# Editing a nanobody against an ArnR1-like winged helix domain

The starting design is a 123-residue nanobody that sets its CDR2 and CDR3 loops against an ArnR1-like winged helix-turn-helix domain-containing protein from a Thermoprotei archaeon. All the complexes described here are computer models, and every binding outcome is a prediction drawn from them.

Target sequence: MKKRSAYDIYADVLKVVKALGYASITKISYGAELPVDRAKKAVNVLLRAGLLEKRVKGGRVFYTVTGRGLEYLEIYFKLKEYLKNVEKSTSNQY

Starting nanobody: QVQLVESGGGLVQAGGSLRLSCAASGRTSSIYAMAWFRQAPGKEREFVAAVGRFGIAVYADSVKGRFTISRDNAKNTVFLQMNSLKPEDTAVYYCAANVNPGSVRYPDGYDYWGQGTQVTVSS

Predicted complex (target, then binder):
């Protein structure tokens, strides 16, 4: 089973919120495949970093992606793209 | 200290296409996201699309598959390509930009706004 780094977890949370437009902790937990307590911890990091923003409507709490959060995803995807070909090329050498 | 100027609005028949442009000037290096919102008479301003600094885009459900937002950082310009236009797309379209981390789908997430450009889609 492949373990996720903290940076992978942050990207997964941001992808879920971006795709939904706005998301509760429950939807983030489900979509990012995290227990609720770990989803809350990741969201708190992202809030402090300004990658997510908390909103309240009708007494319900939800989260939305910021422009800085979009930038995180852009950098994250580009980094993953650079390493993708190295993994394929290394296996072909032997 | 960012100024935004929209252009490219006009009258177009249903099913047609139109391309909006928004040129940013001033201290543009601080911009995180740029976006398009629209407002029809008697309605609230609604989110259309937003794009991050390096091109990741988000869209309102009502325009997905028909509209494409893109950004040319060298020209400090954001574009909205609008295809398969419907009379319901008739509105004043506003360009917006933020320099603080704010929600990209909400008007209060943006610090600077253009004056708007009218798009009218006839049936």

Residues are numbered sequentially along each chain, without an antibody numbering scheme. The binder's CDR2 lies across a helical face, with Ile56 and Val58 against a patch formed by target Lys18, Leu70, Leu73 and Phe77. Nearby, the binder's Arg53 makes a salt bridge to target Glu71, and its backbone hydrogen-bonds to target Glu74. CDR3 runs along target Thr64 to Gly67, pairing backbone with backbone, and its Asp108 forms a salt bridge with target Arg55. From CDR1, Tyr32 rests on target Gly67 and Arg68.

Each variant is built on the best design so far, the incumbent, and compared with it.

1. The S103E variant's engagement with the target likely fades sharply. The binder's Ser103 hydrogen-bonds to target Thr64 and, through a backbone contact, to target Glu53. With glutamate, the model finds no dependable placement. A longer, negative side chain beside target Glu53 plausibly brings both crowding and repulsion.

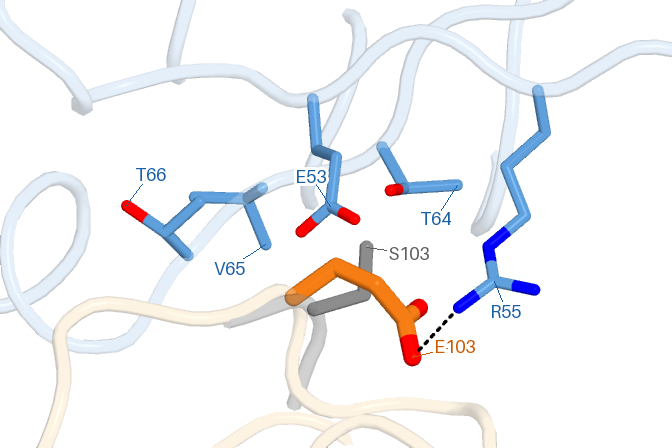
S103E beside target Glu53, Arg55 and Thr64, with the old side chain gray, the new one orange and target residues blue. Only one of the repeated predictions is pictured each time, with dashes for its possible hydrogen bonds; the discussion ignores those that don't recur across predictions.

2. Introducing S103Y is predicted to lower binding greatly. Again the complex cannot be modelled with confidence. Tyrosine keeps a hydroxyl and adds no charge, so size may be the shared problem where serine fits against target Glu53 and Thr64.

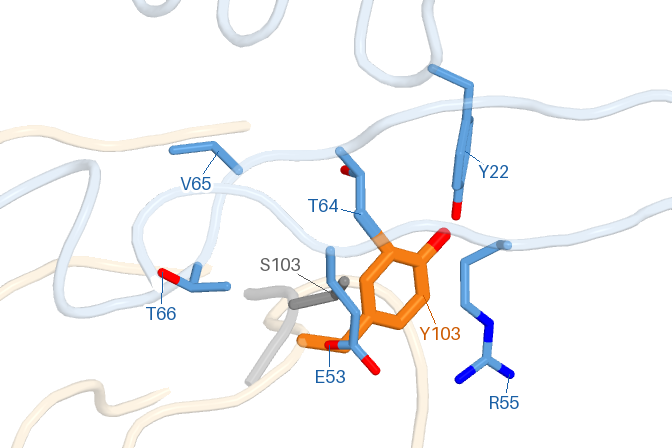
S103Y with target Tyr22, Glu53, Arg55 and Thr64.

3. A33V + A57P improves predicted affinity. The binder's Val33 only grazes target Gly67 and Leu70, while Pro57 retains alanine's backbone hydrogen bond to target Lys18. Nearby contacts shuffle, with the binder's Tyr32 moving from target Gly67 to Glu71. Proline may stiffen CDR2 and valine may fill spare room, but neither is tested alone. Both edits enter the incumbent.

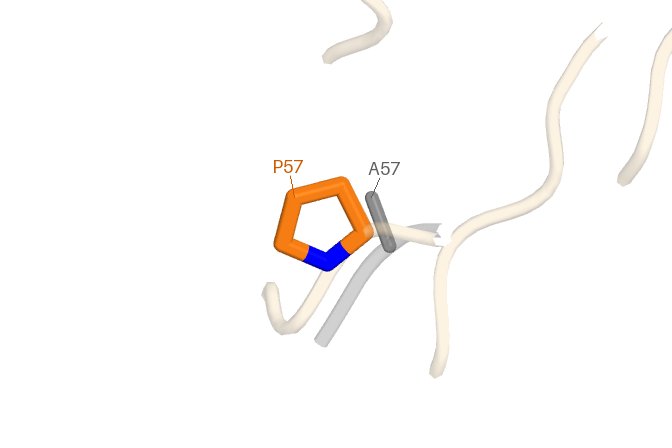
A57P, with no target residue near enough to be drawn.

4. Carrying G52R, the nanobody is expected to be a far weaker binder than the incumbent. Its Gly52 lightly brushes target Leu70 and Glu74, and arginine leaves the docking uncertain. Despite the acidic neighbor, there seems to be too little room for such a long side chain.

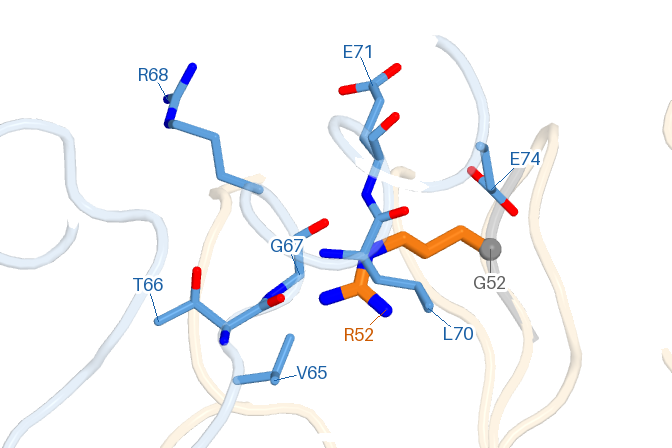
G52R overlaid on the earlier design's pose, near target Leu70, Glu71 and Glu74.

5. The R53I + R105F variant's engagement likely weakens. The binder's Ile53 cannot replace the salt bridge to target Glu71. Its Phe105 touches target Gly21 and Val65 but loses arginine's hydrogen bond to the target Lys18 backbone. CDR2 also gives up hydrogen bonds to target Lys18 and Glu74. The missing salt bridge is a reasonable suspect, though either edit could be responsible.

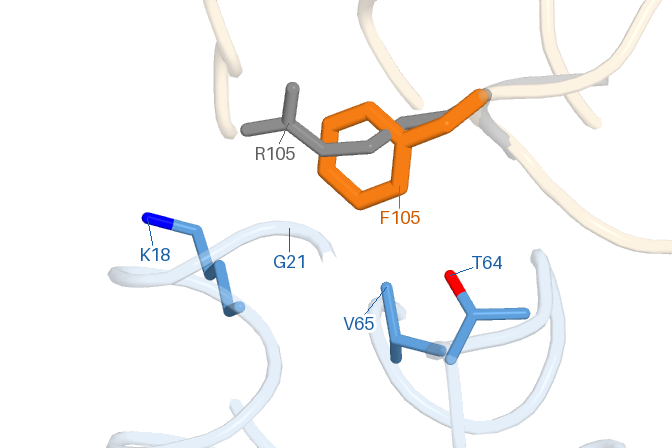
R105F with target Lys18, Gly21, Thr64 and Val65.

6. Introducing N98Q is expected to raise binding. The binder's Asn98 has no consistent partner on the target, whereas glutamine hydrogen-bonds to the backbone of target Gly67. One extra methylene apparently brings the amide within reach. The binder's Ser103 also regains a hydrogen bond to target Thr64 that lapsed in variant 3. N98Q is kept.

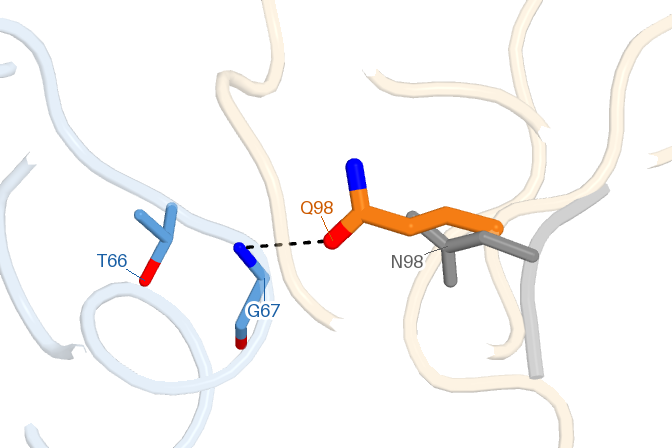
N98Q beside target Thr66 and Gly67.

7. R105I improves affinity in the model. Here the binder's Arg105 lies against target Gly21, and isoleucine contacts both Gly21 and Tyr22. Elsewhere, the binder's Ile56 picks up target Lys18 and Leu73, and its framework Lys64 hydrogen-bonds to the target Ala19 backbone. A compact hydrophobic group may suit this loop surface better than a long, flexible cation. The edit joins the incumbent.

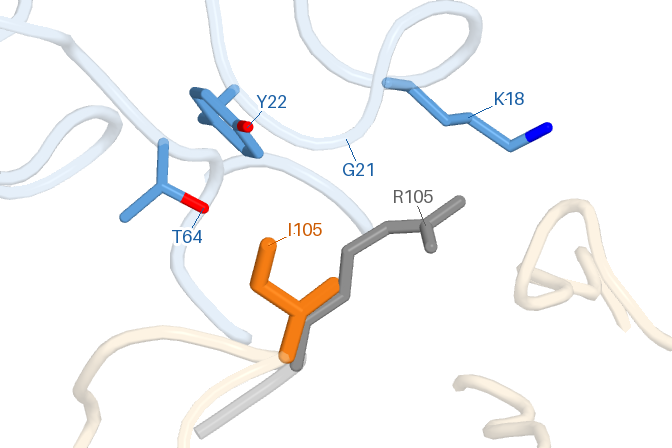
R105I with target Lys18, Gly21 and Tyr22.

8. With Y32F + I105L, the design is predicted to be a weaker binder than the incumbent. The binder's Phe32, lacking the hydroxyl, keeps target Arg68 and Glu71 but loses Gly67. Its Leu105 keeps target Gly21 but loses Tyr22, and hydrogen bonds to target Ala19 and Thr64 disappear. Both swaps are conservative, yet each trims a contact, and their costs cannot be separated.

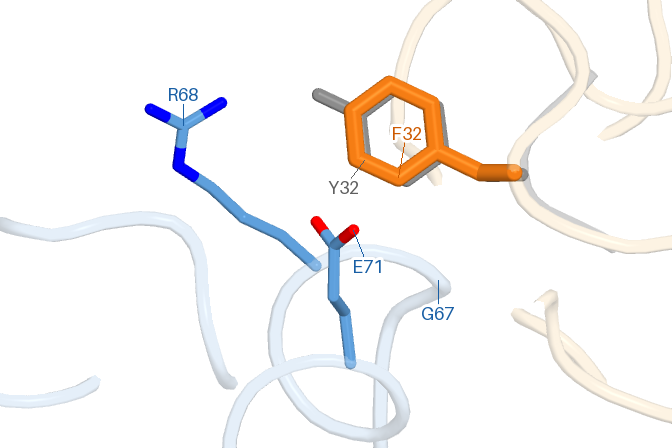
Y32F with target Gly67, Arg68 and Glu71.

9. The F54W variant's engagement likely remains steady. Tryptophan preserves phenylalanine's packing and backbone hydrogen bond with target Glu74, and extends to target Ile75 and Lys78. The added contact brings no clear benefit, perhaps because the ring sits at the exposed rim of the interface. Phe54 stays in the incumbent.

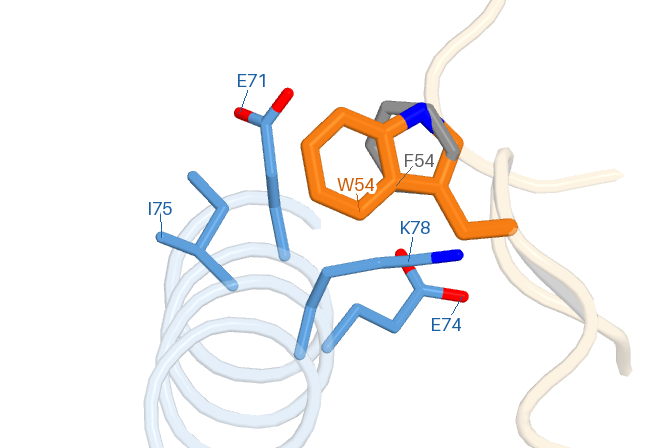
F54W with target Glu74, Ile75 and Lys78.

10. Introducing V104Y + D108E is predicted to cut binding severely. The binder's Tyr104 still pairs with the target Val65 backbone, but its side chain shifts from target Thr66 to Val65 and Leu70. Its Glu108 keeps the salt bridge to target Arg55. Meanwhile the binder's Ile56 loses target Lys18, Leu70 and Leu73. The bulky ring may be displacing CDR2, although the longer acid could contribute.

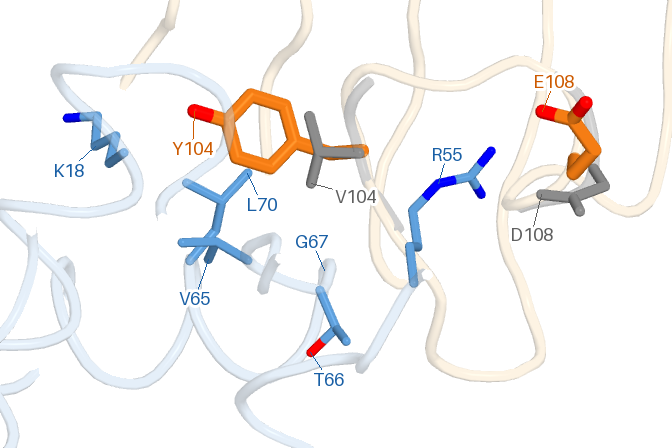
V104Y + D108E with target Arg55, Val65, Thr66 and Leu70.

11. F54Y + I56L strengthens predicted affinity. The binder's Tyr54 adds contact with target Glu71 while holding Glu74. Its Leu56 meets the same target residues as isoleucine: Lys18, Leu70, Leu73, Glu74 and Phe77. The framework hydrogen bond to target Ala19 is lost. Leucine's branching may fit the patch better, or tyrosine may suit the acidic surface, but the contacts do not decide it. Both edits carry forward.

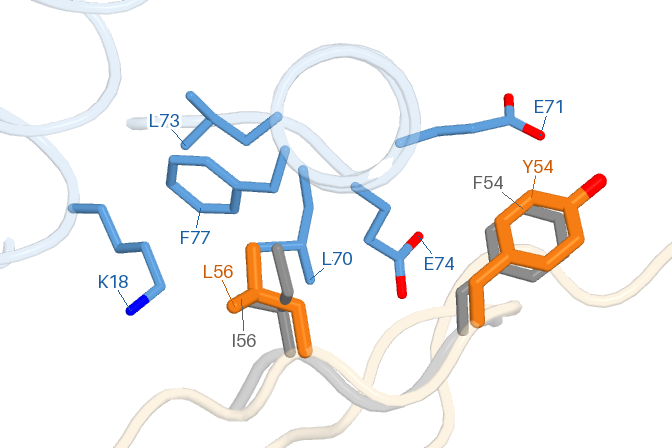
F54Y + I56L with target Lys18, Leu70, Glu71, Leu73, Glu74 and Phe77.

12. Carrying Y106M, the nanobody is expected to bind about as well as the incumbent. Methionine keeps tyrosine's contact with target Arg55 and trades target Thr64 for Tyr22. A flexible nonpolar chain seems able to stand in for the ring, and the binder retains Tyr106.

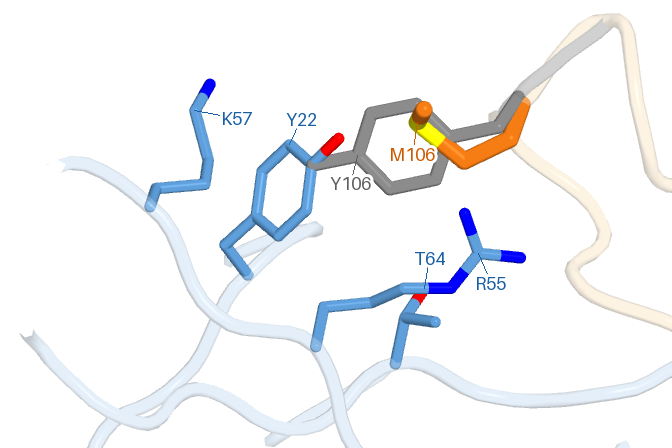
Y106M with target Tyr22, Arg55 and Thr64.

13. The Q98W variant's engagement likely drops steeply. Tryptophan leans on target Gly67 without making glutamine's hydrogen bond. The binder's Arg53 and Tyr54 both lose target Glu71, and its Tyr32 loses target Arg68. A position that rewards a slightly longer amide apparently cannot take a large ring without disturbing neighboring loops.

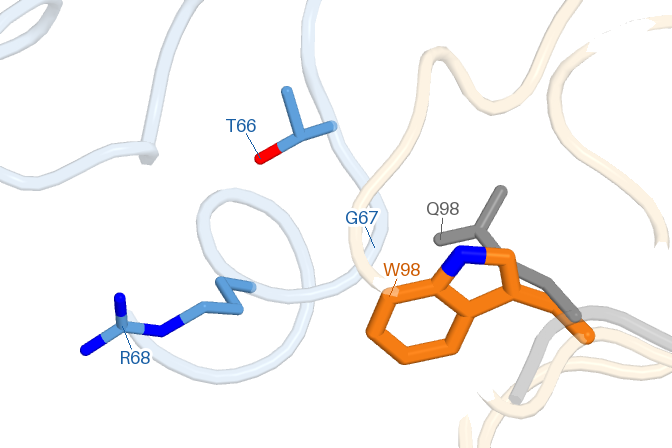
Q98W with target Thr66, Gly67 and Arg68.

14. Introducing L56Y + S103Q is expected to lower binding drastically. The binder's Tyr56 keeps all of leucine's partners, and its Gln103 hydrogen-bonds to target Glu53, Arg55 and Thr64, though serine's backbone-mediated bond to Glu53 goes. These plentiful contacts do not explain the result. It fits the earlier trouble with larger residues at binder position 103, but tyrosine could also be responsible.

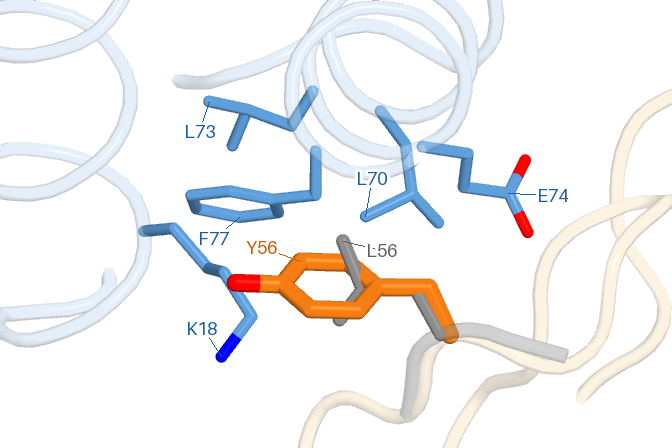
L56Y with target Lys18, Leu70, Leu73, Glu74 and Phe77.

15. G55S + V104T weakens modelled affinity. The binder's Ser55 keeps glycine's backbone hydrogen bond to target Glu74. Its Thr104 preserves valine's contacts and adds a hydrogen bond to the target Val65 backbone. No lost contact accounts for the decline. The CDR2 turn may need glycine's flexibility, or burying threonine's hydroxyl may cost more than its bond returns.

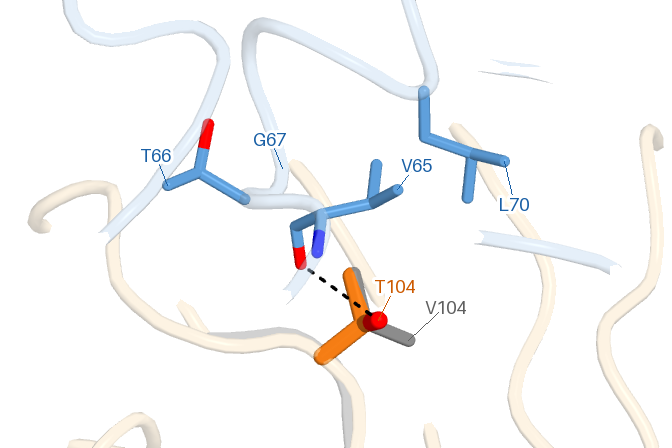
V104T with target Val65, Thr66 and Leu70.

16. With Y54H, the design is predicted to be about as strong a binder as the incumbent. Histidine replaces tyrosine's packing against target Glu71 with a hydrogen bond and keeps the contacts with target Glu74, while the binder's Tyr32 loses Glu71. As with tryptophan, the choice of ring seems to matter little. Tyr54 remains in the incumbent.

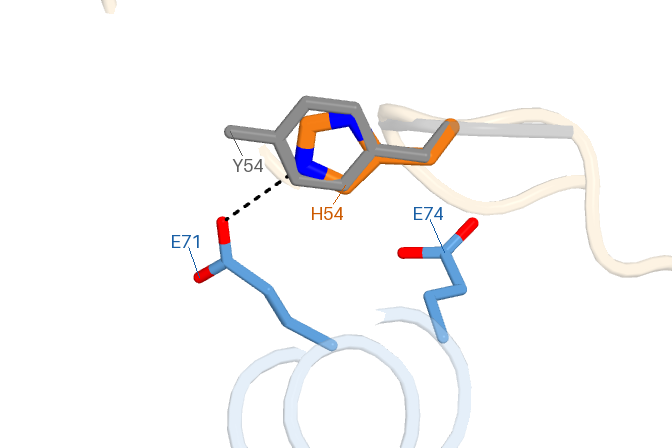
Y54H with target Glu71 and Glu74.

17. The V33Y + V104W variant's engagement likely falls a long way. The binder's Val33 sits at the edge of target Gly67 and Leu70, and its Val104 lies against target Val65 and Thr66. With large aromatics at both positions, no reliable complex emerges. Crowding is plausible, though it cannot be assigned to either edit.

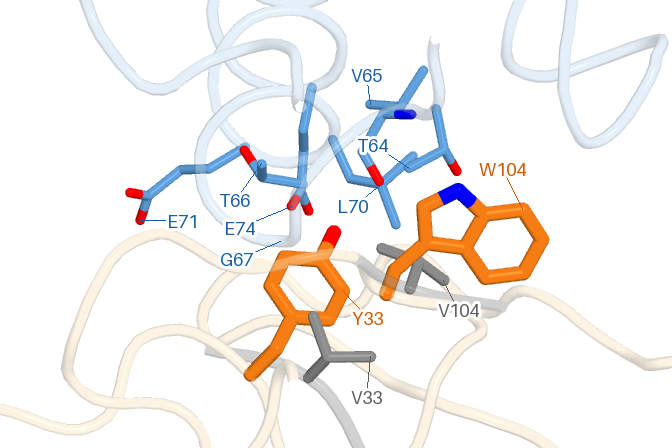
V33Y + V104W with target Val65, Thr66, Gly67 and Leu70.

18. Introducing V58P is predicted to reduce binding. Proline touches target Lys18 and Leu70 just as valine does, but the binder's Leu56 loses Leu70, and a backbone hydrogen bond to target Glu74 shifts from the binder's Arg53 to Gly52. A second proline directly after Pro57 may bend CDR2 out of its preferred shape.

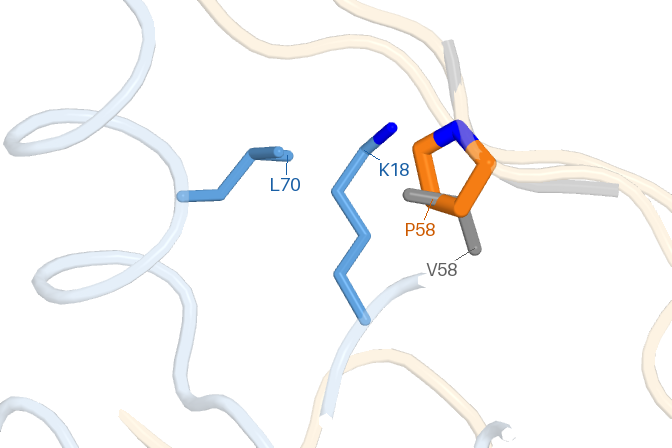
V58P with target Lys18 and Leu70.

19. V51A leaves predicted affinity essentially as it is. Valine and alanine both make only glancing contact with target Leu70, so shrinking this side chain appears to cost little. The incumbent keeps Val51.

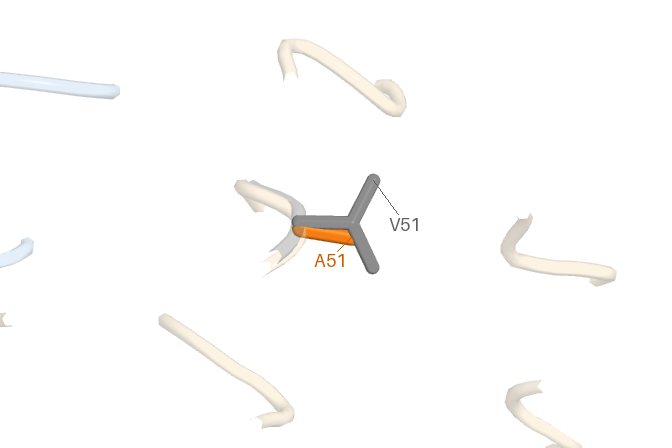
V51A, with no target residue within drawing range.

The best design overall is variant 11, which carries A33V + F54Y + I56L + A57P + N98Q + R105I. Its interface is modelled with confidence, and it is predicted to bind far better than the starting nanobody.

Final nanobody: QVQLVESGGGLVQAGGSLRLSCAASGRTSSIYVMAWFRQAPGKEREFVAAVGRYGLPVYADSVKGRFTISRDNAKNTVFLQMNSLKPEDTAVYYCAAQVNPGSVIYPDGYDYWGQGTQVTVSS

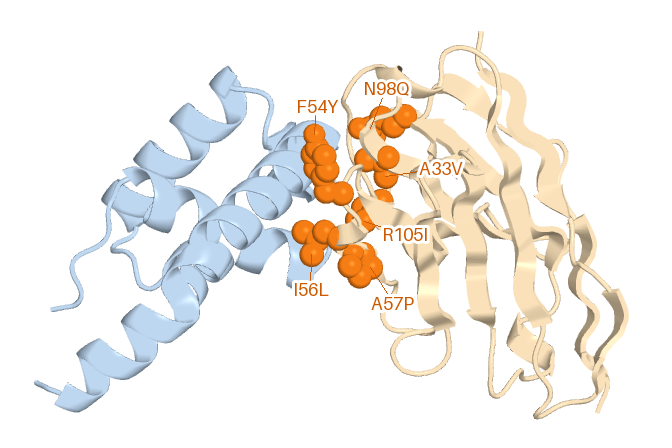
The whole final complex, with the target pale blue, the binder pale orange and side chains that differ from the start as orange spheres.

For this target, the predictions favor a binder that covers the helical patch with CDR2 and follows the backbone from Val65 to Gly67 with CDR3. In CDR2, that means aliphatic Leu56 and Val58 against target Lys18 and Leu70, with Leu56 also reaching target Leu73 and Phe77. The binder's Arg53 pairs with target Glu71, and the loop's backbone holds target Glu74. The favored loop has glycines at 52 and 55 and proline at 57, while binder position 54 accepts several different rings.

In CDR3, the models favor a glutamine at 98 long enough to reach target Gly67, a small serine at 103, valine at 104 and hydrophobic isoleucine at 105. The binder's Asp108 supplies an acid for target Arg55, and its position 106 takes tyrosine or methionine. CDR1 contributes Tyr32 against target Gly67, Arg68 and Glu71.

The predictions argue most clearly against bulk at binder positions 52, 98 and 103, and also against proline at 58. Large aromatics at 33, 56 and 104 and removal of Arg53 deserve caution, though they appear only alongside other edits. Extra contacts alone are a poor guide here: the favored side chains are those that fit while leaving both loops seated.